# Mutations in a minibinder against PTS sugar transporter subunit IIA

The target, PTS sugar transporter subunit IIA from Lachnospiraceae: MNLSEIFNENAIAVDIPADSKMKALEYLTDLLYKDQAIGDESEFLKDVLIREGEGQTGIGDGIAIPHGKSGTVRKDCIAFGKLKQPVTWESVDGKPVSVIFLFAVNKTTDADNHLRMMAMVARSLADEEICRRIKEVATKEDVFAVINEITAAMGIPAVN

The starting design, a 63-residue minibinder: MTLEEVIRRFEKLIRYFKWFRKFVQIEFKKNGKESSKKTYKEELKIFKKELKKLIKLVDKLKQ

Modelled complex:
Amino acid sequence: MNLSEIFNENAIAVDIPADSKMKALEYLTDLLYKDQAIGDESEFLKDVLIREGEGQTGIGDGIAIPHGKSGTVRKDCIAFGKLKQPVTWESVDGKPVSVIFLFAVNKTTDADNHLRMMAMVARSLADEEICRRIKEVATKEDVFAVINEITAAMGIPAVN
Amino acid sequence: MTLEEVIRRFEKLIRYFKWFRKFVQIEFKKNGKESSKKTYKEELKIFKKELKKLIKLVDKLKQ
């Protein structure tokens, strides 16, 4: 699987002026809607919040990977957001979040494939250098450079 | 690489895998164990491989 094929170029934003978890999710949902990746903002956001109630999506170090499995998703993809300021978010390390990978997944998408996408991103972000770089992005192009590095480091099948 | 750096890598790797297992459990409850079995096995294999690398680094640093 190649993560660069799933990342939605038109749903990447930096310096997002959201000052809460809800506003951050709304902002990224709107990007997906404007790109026609989802058909209904309210429906998708509800499905994201259902998943937020099931487990912590903050994976530590200021990074969250919220997700919505929804019938309104037209094309499985990931939206990226970096906030101007960290916001409160349920996270494994208790720290606020400023970097968000929002997963949009169709209701019929196989659960194993959904979990694989999340695992690839979360595992790559456990790498100190990748984590540092993604938190320092200032432009859309910076985001793509890091995404391509993630793909190169993690998308390769296990060696013998 | 310093001992402190190795410890941080252990901590982050373990934190990742704990988080991952929790989401696998959620998926198992919703869709049954077979729904996520392949990805769980692949991630466990990767986790073990990465732990072995870090253990080797600790052994080198003790010299």

The site combined a helical stretch of the target, including Leu115, Met118, Ala119 and Ala122, with a loop running from Gly55 to Asp61. Charged residues, among them Arg51, Asp112, Arg123 and Glu128, surrounded this largely nonpolar surface, which the binder met with two helices. All structures and binding effects described here are model predictions, not experimental findings. Each mutant was made from, and compared with, the best design so far.

## Aspartate for Phe23, glutamate for Ser36

The first mutant had aspartate in place of Phe23, which lay against target Gly55, Gln56, His67 and Met118, and glutamate in place of Ser36, which grazed target Ala111, Asp112 and Leu115. The modelled interaction got weaker. Asp23 took over binder Glu27's salt bridge to target Arg51 but kept only Met118 of the ring's partners, while Glu36 just brushed Asp112. Lost aromatic packing or repulsion from Asp112 could have been responsible.

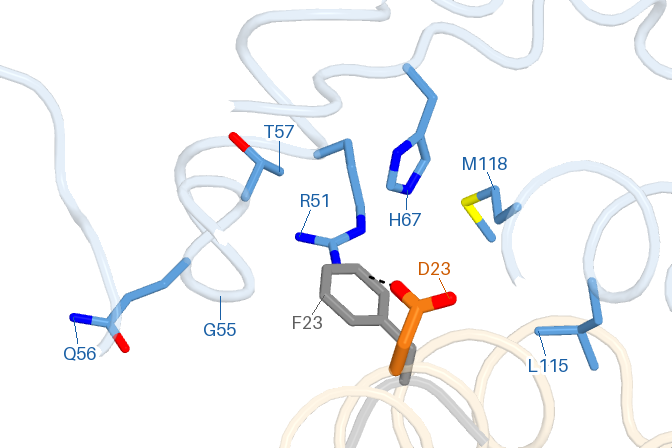
Aspartate in place of Phe23 near target Arg51, Gln56, His67 and Met118, with the old side chain gray, the new one orange and target residues blue. Here and below, any dashes link polar atoms that lie close in one sampled model; the text follows the consensus of the predictions, so the two can differ.

## Tyrosine for Phe20

Tyrosine was put in place of Phe20, whose ring rested on target Leu115 and Ala119. This was predicted to weaken binding greatly. Tyr20 kept both contacts, reached Met118 and hydrogen-bonded to the Leu115 backbone, but binder Tyr16 and Trp19 lost target Arg123 and Ala122, respectively. Accommodating the hydroxyl may have disturbed the neighbouring rings.

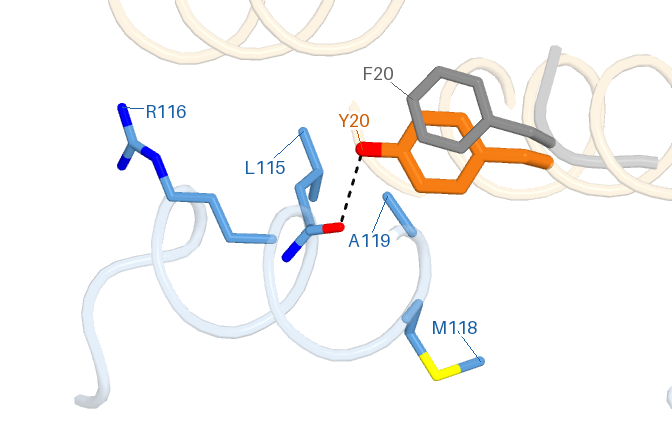
Tyrosine in place of Phe20 beside target Leu115, Met118 and Ala119.

## Lysine for Arg15, alanine for Thr39

Lysine in place of Arg15 accompanied alanine in place of Thr39. Arg15 had formed salt bridges with target Asp61 and Asp93 and a hydrogen bond to the Ile59 backbone; Thr39 had bonded to target Asp112 and touched Leu115 and Arg116. The pair was expected to hurt. Lys15 touched only Val92, and Ala39 retained a backbone bond to Asp112. Lysine perhaps could not reproduce arginine's polar network, although neither mutation was isolated.

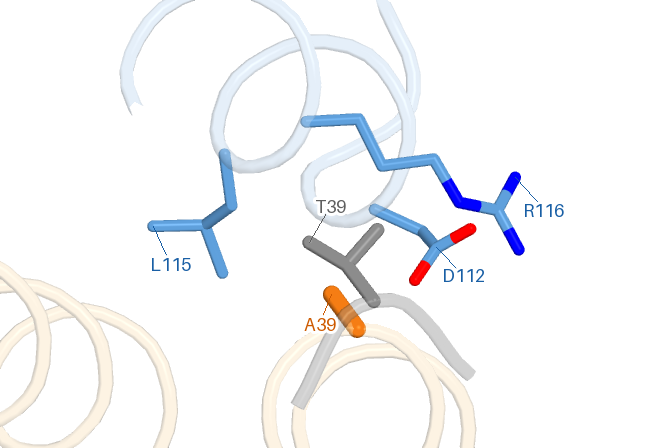
Alanine in place of Thr39 beside target Asp112, Leu115 and Arg116.

## Arginine for Lys12

Arginine was introduced in place of Lys12, which paired with target Asp61 and lay against Ala126 and Glu128. The modelled interaction got stronger, and the mutation was carried forward. Arg12 preserved the salt bridge and added hydrogen bonds to the backbone of target Leu125 and Ala126. Its broad guanidinium group probably suited this cluster of acceptors, even though binder Arg15 lost its bond to target Ile59.

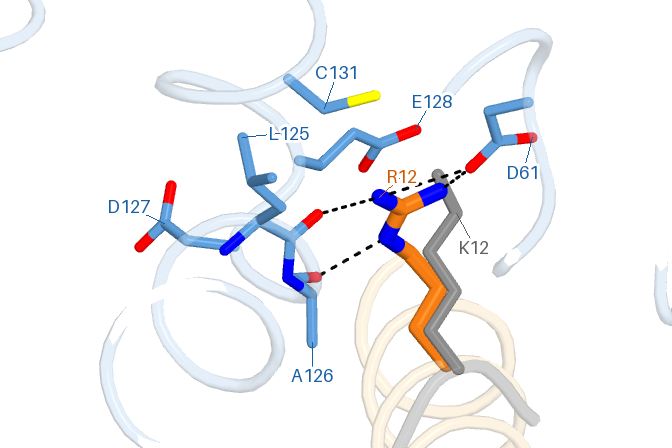
Arginine in place of Lys12 among target Asp61, Leu125, Ala126 and Glu128.

## Methionine for Trp19, glutamine for Glu43

This mutant carried methionine in place of Trp19 and glutamine in place of Glu43. Trp19 had bonded to the target's Gln56 backbone amid Ile59, Ile65, Val92, Met118 and Ala122, while Glu43 had paired with target Arg123. Predicted binding weakened sharply. The binder could not be placed reliably, so losing the indole or the salt bridge remained only possible explanations.

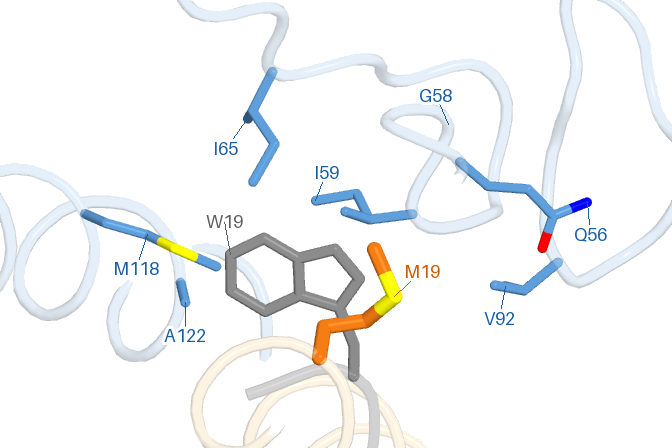
Methionine in place of Trp19, with target Gln56, Ile59, Ile65 and Met118.

## Threonine for Leu13, aspartate for Glu27

Threonine went in place of Leu13, which had no consistent target partner, and aspartate in place of Glu27, then paired with target Arg51. Together they were predicted to strengthen binding, and both were kept. Thr13 grazed target Ala126, and Asp27 exchanged the salt bridge for contact with Leu115. Binder Arg15 and Trp19 gained bonds to the backbone of target Ile59 and Thr57, respectively, suggesting better seating against the loop.

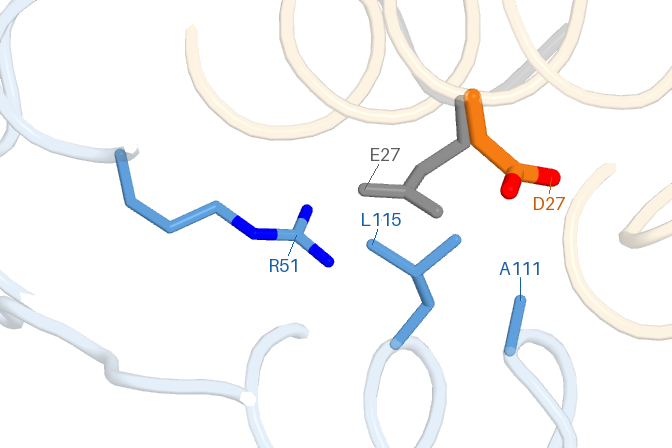
Aspartate in place of Glu27 near target Arg51, Ala111 and Leu115.

## Lysine for Ser35

Lysine in place of Ser35 altered a binder loop residue that skimmed target Asp110, Ala111 and Asp112. It was expected to hurt binding. Despite the nearby acids, Lys35 formed no salt bridge, only a main-chain bond with Asp112, and binder Trp19 lost its bond to target Thr57. The contacts offered no clear explanation.

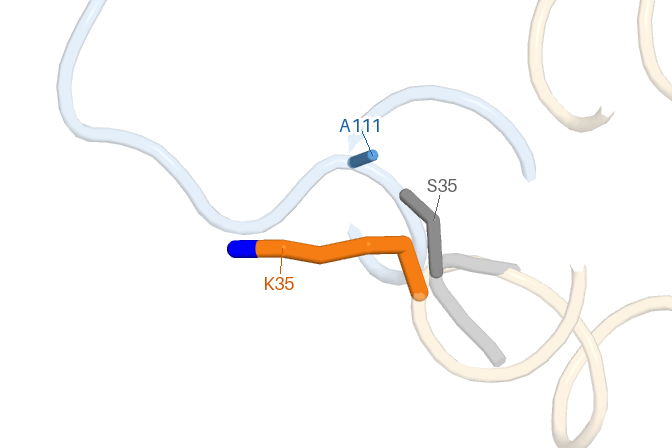
Lysine in place of Ser35 near target Ala111.

## Lysine for Tyr16, alanine for Thr39

Lysine in place of Tyr16, which covered target Ala122 and Arg123, was combined with alanine in place of Thr39, which bonded to target Asp112 and Arg116. The modelled interaction became much weaker. Lys16 reached target Asp61 and the Ile59 backbone, Ala39 merely touched Asp112, and binder Arg12 lost its bonds to the target backbone. Crowding of positive charges around Asp61 was one possible cause.

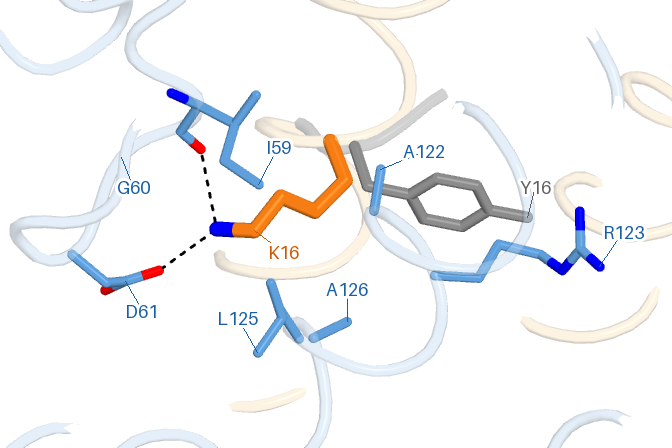
Lysine in place of Tyr16 among target Ile59, Asp61, Ala122 and Arg123.

## Tryptophan for Arg9

With tryptophan in place of Arg9, which made glancing contact with target Ala126 and Asp127, predicted binding was essentially unchanged, and the mutation was not kept. Trp9 lay more fully against both residues, but binder Arg12 lost its bonds to target Leu125 and Ala126. The gain and loss may have cancelled.

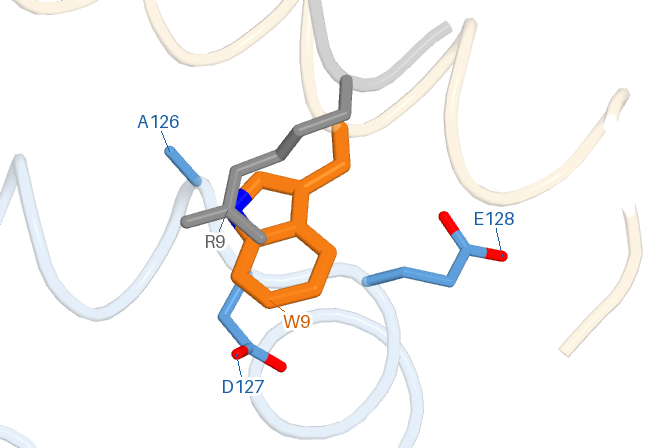
Tryptophan in place of Arg9 beside target Ala126, Asp127 and Glu128.

## Glycine for Val24

Glycine was substituted in place of Val24, a residue only lightly touching target Leu115. The mutation was expected to hurt severely. Gly24 still grazed Leu115, so direct contacts explained little. Glycine may instead have loosened the helix carrying the binder's aromatic residues; farther along it, Arg12 lost target Leu125 and Cys131.

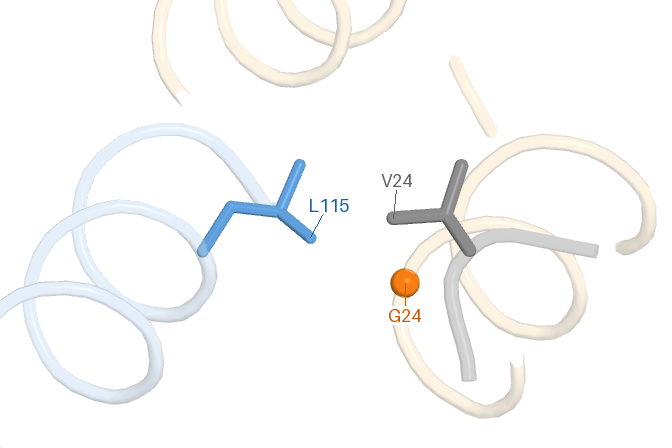
Glycine in place of Val24 near target Leu115.

## Lysine for Tyr16

Lysine in place of Tyr16, the ring over target Ala122 and Arg123, was next tested alone. Predicted binding fell steeply, so this mutation needed no help from Ala39 to do so. Lys16 again paired with target Asp61 and bonded to Ile59, while binder Arg12 and Arg15 lost their bonds to the target backbone. The lysine apparently competed with these arginines while giving up aromatic packing.

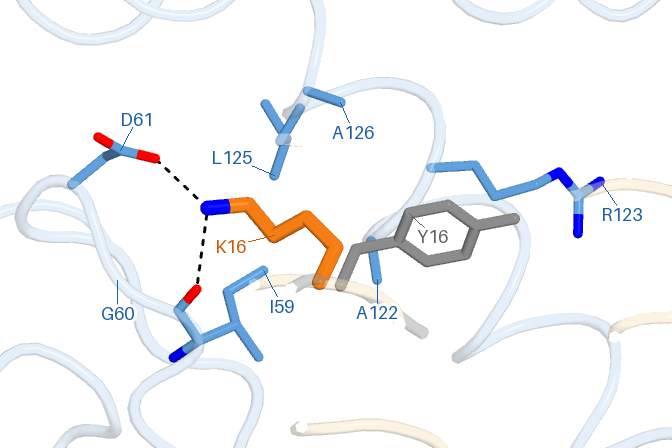
Lysine in place of Tyr16 with target Ile59, Asp61, Leu125 and Ala126.

## Lysine for Tyr16, asparagine for Phe23

Here lysine in place of Tyr16 was joined by asparagine in place of Phe23, removing the rings over target Ala122 and Arg123 and over Gly55 to Thr57, His67 and Met118. The modelled interaction was far weaker. Lys16 behaved much as before, and Asn23 bonded to target Arg51 but left the loop and His67. Since Lys16 alone had a large effect, asparagine's share was unclear.

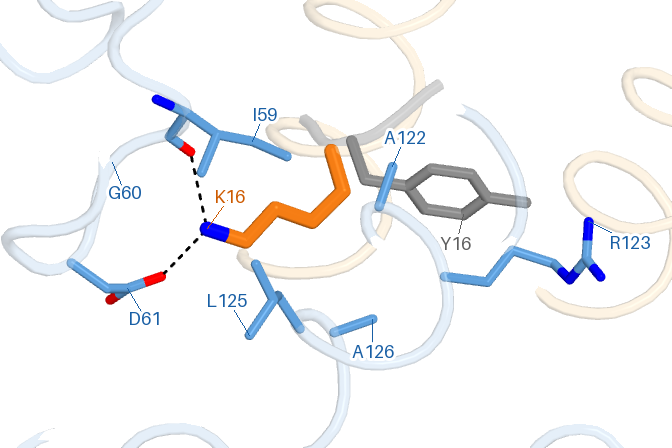
Lysine in place of Tyr16 near target Asp61, Ala122 and Arg123.

## Leucine for Trp19, phenylalanine for Val24

Leucine in place of Trp19, now bonded to the backbone of target Gln56 and Thr57, came with phenylalanine in place of Val24, at the edge of target Leu115. This was predicted to weaken binding substantially. Leu19 touched only Ile59 and Val92, Phe24 pressed against Leu115, and the binder shifted. Leucine cannot supply the indole's hydrogen bonding or bulk, though the added ring might also have forced the shift.

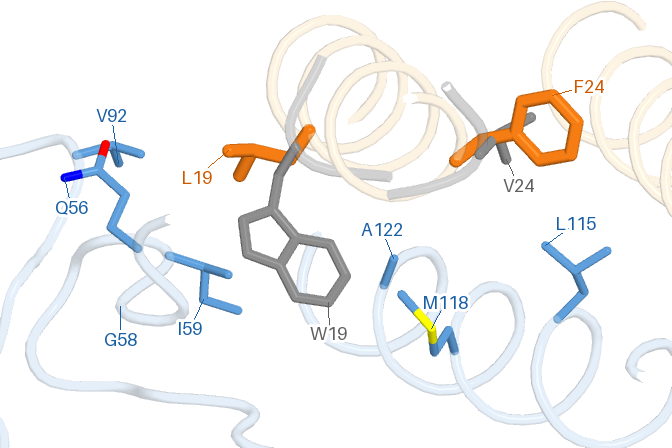
Leucine in place of Trp19 and phenylalanine in place of Val24, with target Ile59, Val92, Leu115 and Met118.

## Asparagine for Arg15, serine for Trp19

Asparagine in place of Arg15 and serine in place of Trp19 shortened side chains that engaged target Asp61 and Asp93, and Gln56, Ile59 and Met118, respectively. The combination was expected to hurt badly. No dependable binding arrangement emerged, plausibly because these small residues could neither reach the acids nor fill the nonpolar pocket.

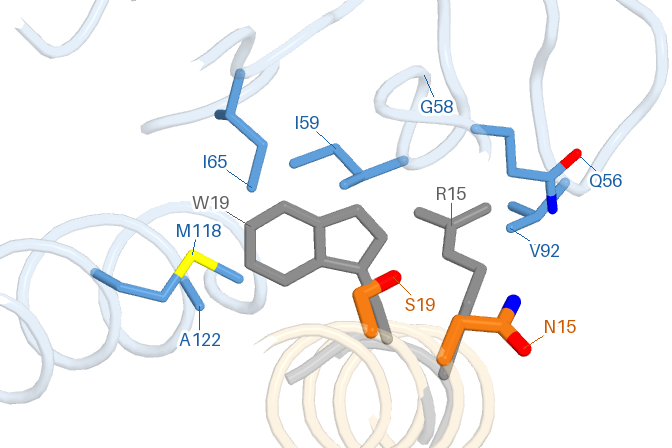
Serine in place of Trp19 and asparagine in place of Arg15, with target Gln56, Ile59, Val92 and Met118.

## Glutamine for Arg12 and Arg15

Glutamine was installed in place of both Arg12 and Arg15, which shared target Asp61 and bonded to nearby target backbone. The modelled interaction weakened drastically, and the binder's position became uncertain. Neutral amides presumably could not replace the charge pairing in this acidic region.

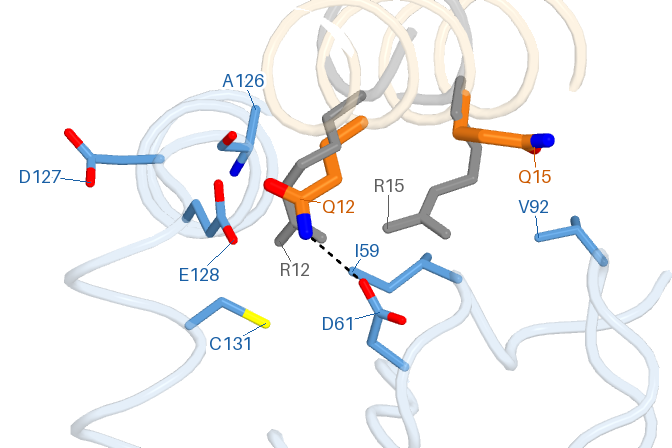
Glutamine in place of Arg12 and Arg15 near target Asp61, Val92 and Glu128.

## Alanine for Thr39, aspartate for Glu50

Alanine in place of Thr39, which contacted target Asp112, Leu115 and Arg116, was paired with aspartate in place of Glu50, which lacked a stable target contact. This mutant was predicted to strengthen binding and was retained. Ala39 kept a backbone bond to Asp112, binder Lys38 gained another, and Asp50 met target Ile156. The second helix may have settled more favourably, but neither mutation could be credited alone. The earlier Ala39 mutants may have owed their losses to the accompanying mutations.

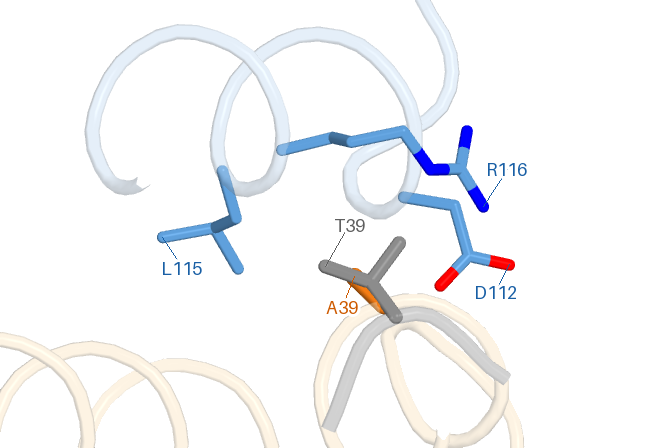
Alanine in place of Thr39 with target Asp112, Leu115 and Arg116.

## The final design

The best design overall carried Arg12, Thr13, Asp27, Ala39 and Asp50: MTLEEVIRRFERTIRYFKWFRKFVQIDFKKNGKESSKKAYKEELKIFKKDLKKLIKLVDKLKQ

Its predicted binding was far stronger than that of the starting design, and its interface was modelled with confidence.

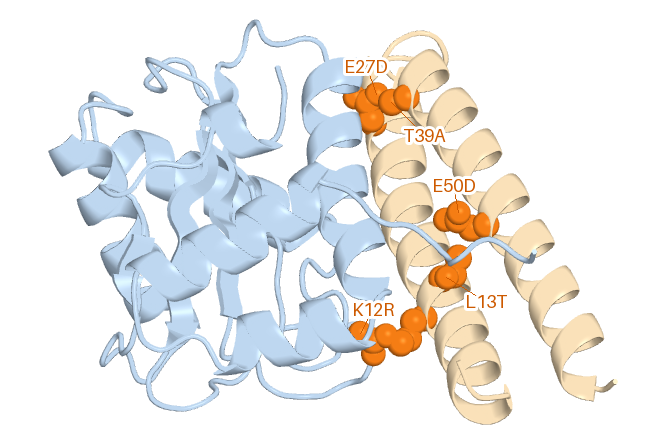
The final complex, with the target pale blue, the binder pale orange and the side chains that differ from the start as orange spheres.

## What the target wants from a binder

The predictions favoured an aromatic face on an intact first helix: Tyr16 over target Ala122 and Arg123, Trp19 between the target's loop and Met118, Phe20 on Leu115 and Ala119, and Phe23 against the loop and His67. Beside it, they favoured arginines at binder positions 12 and 15, able to engage both target Asp61 and backbone carbonyls. Support for positions 15, 19 and 23 came only from combined mutations.

At the margins, the shorter Thr13, Asp27, Ala39 and Asp50 were favoured in their respective pairs, and position 9 tolerated tryptophan. The predictions argued against lysine at 16 or 35, a hydroxyl on ring 20, glycine at 24 and smaller side chains at 19 or 23. New polar contacts repeatedly failed to compensate for disturbing the aromatic face or the arginine network.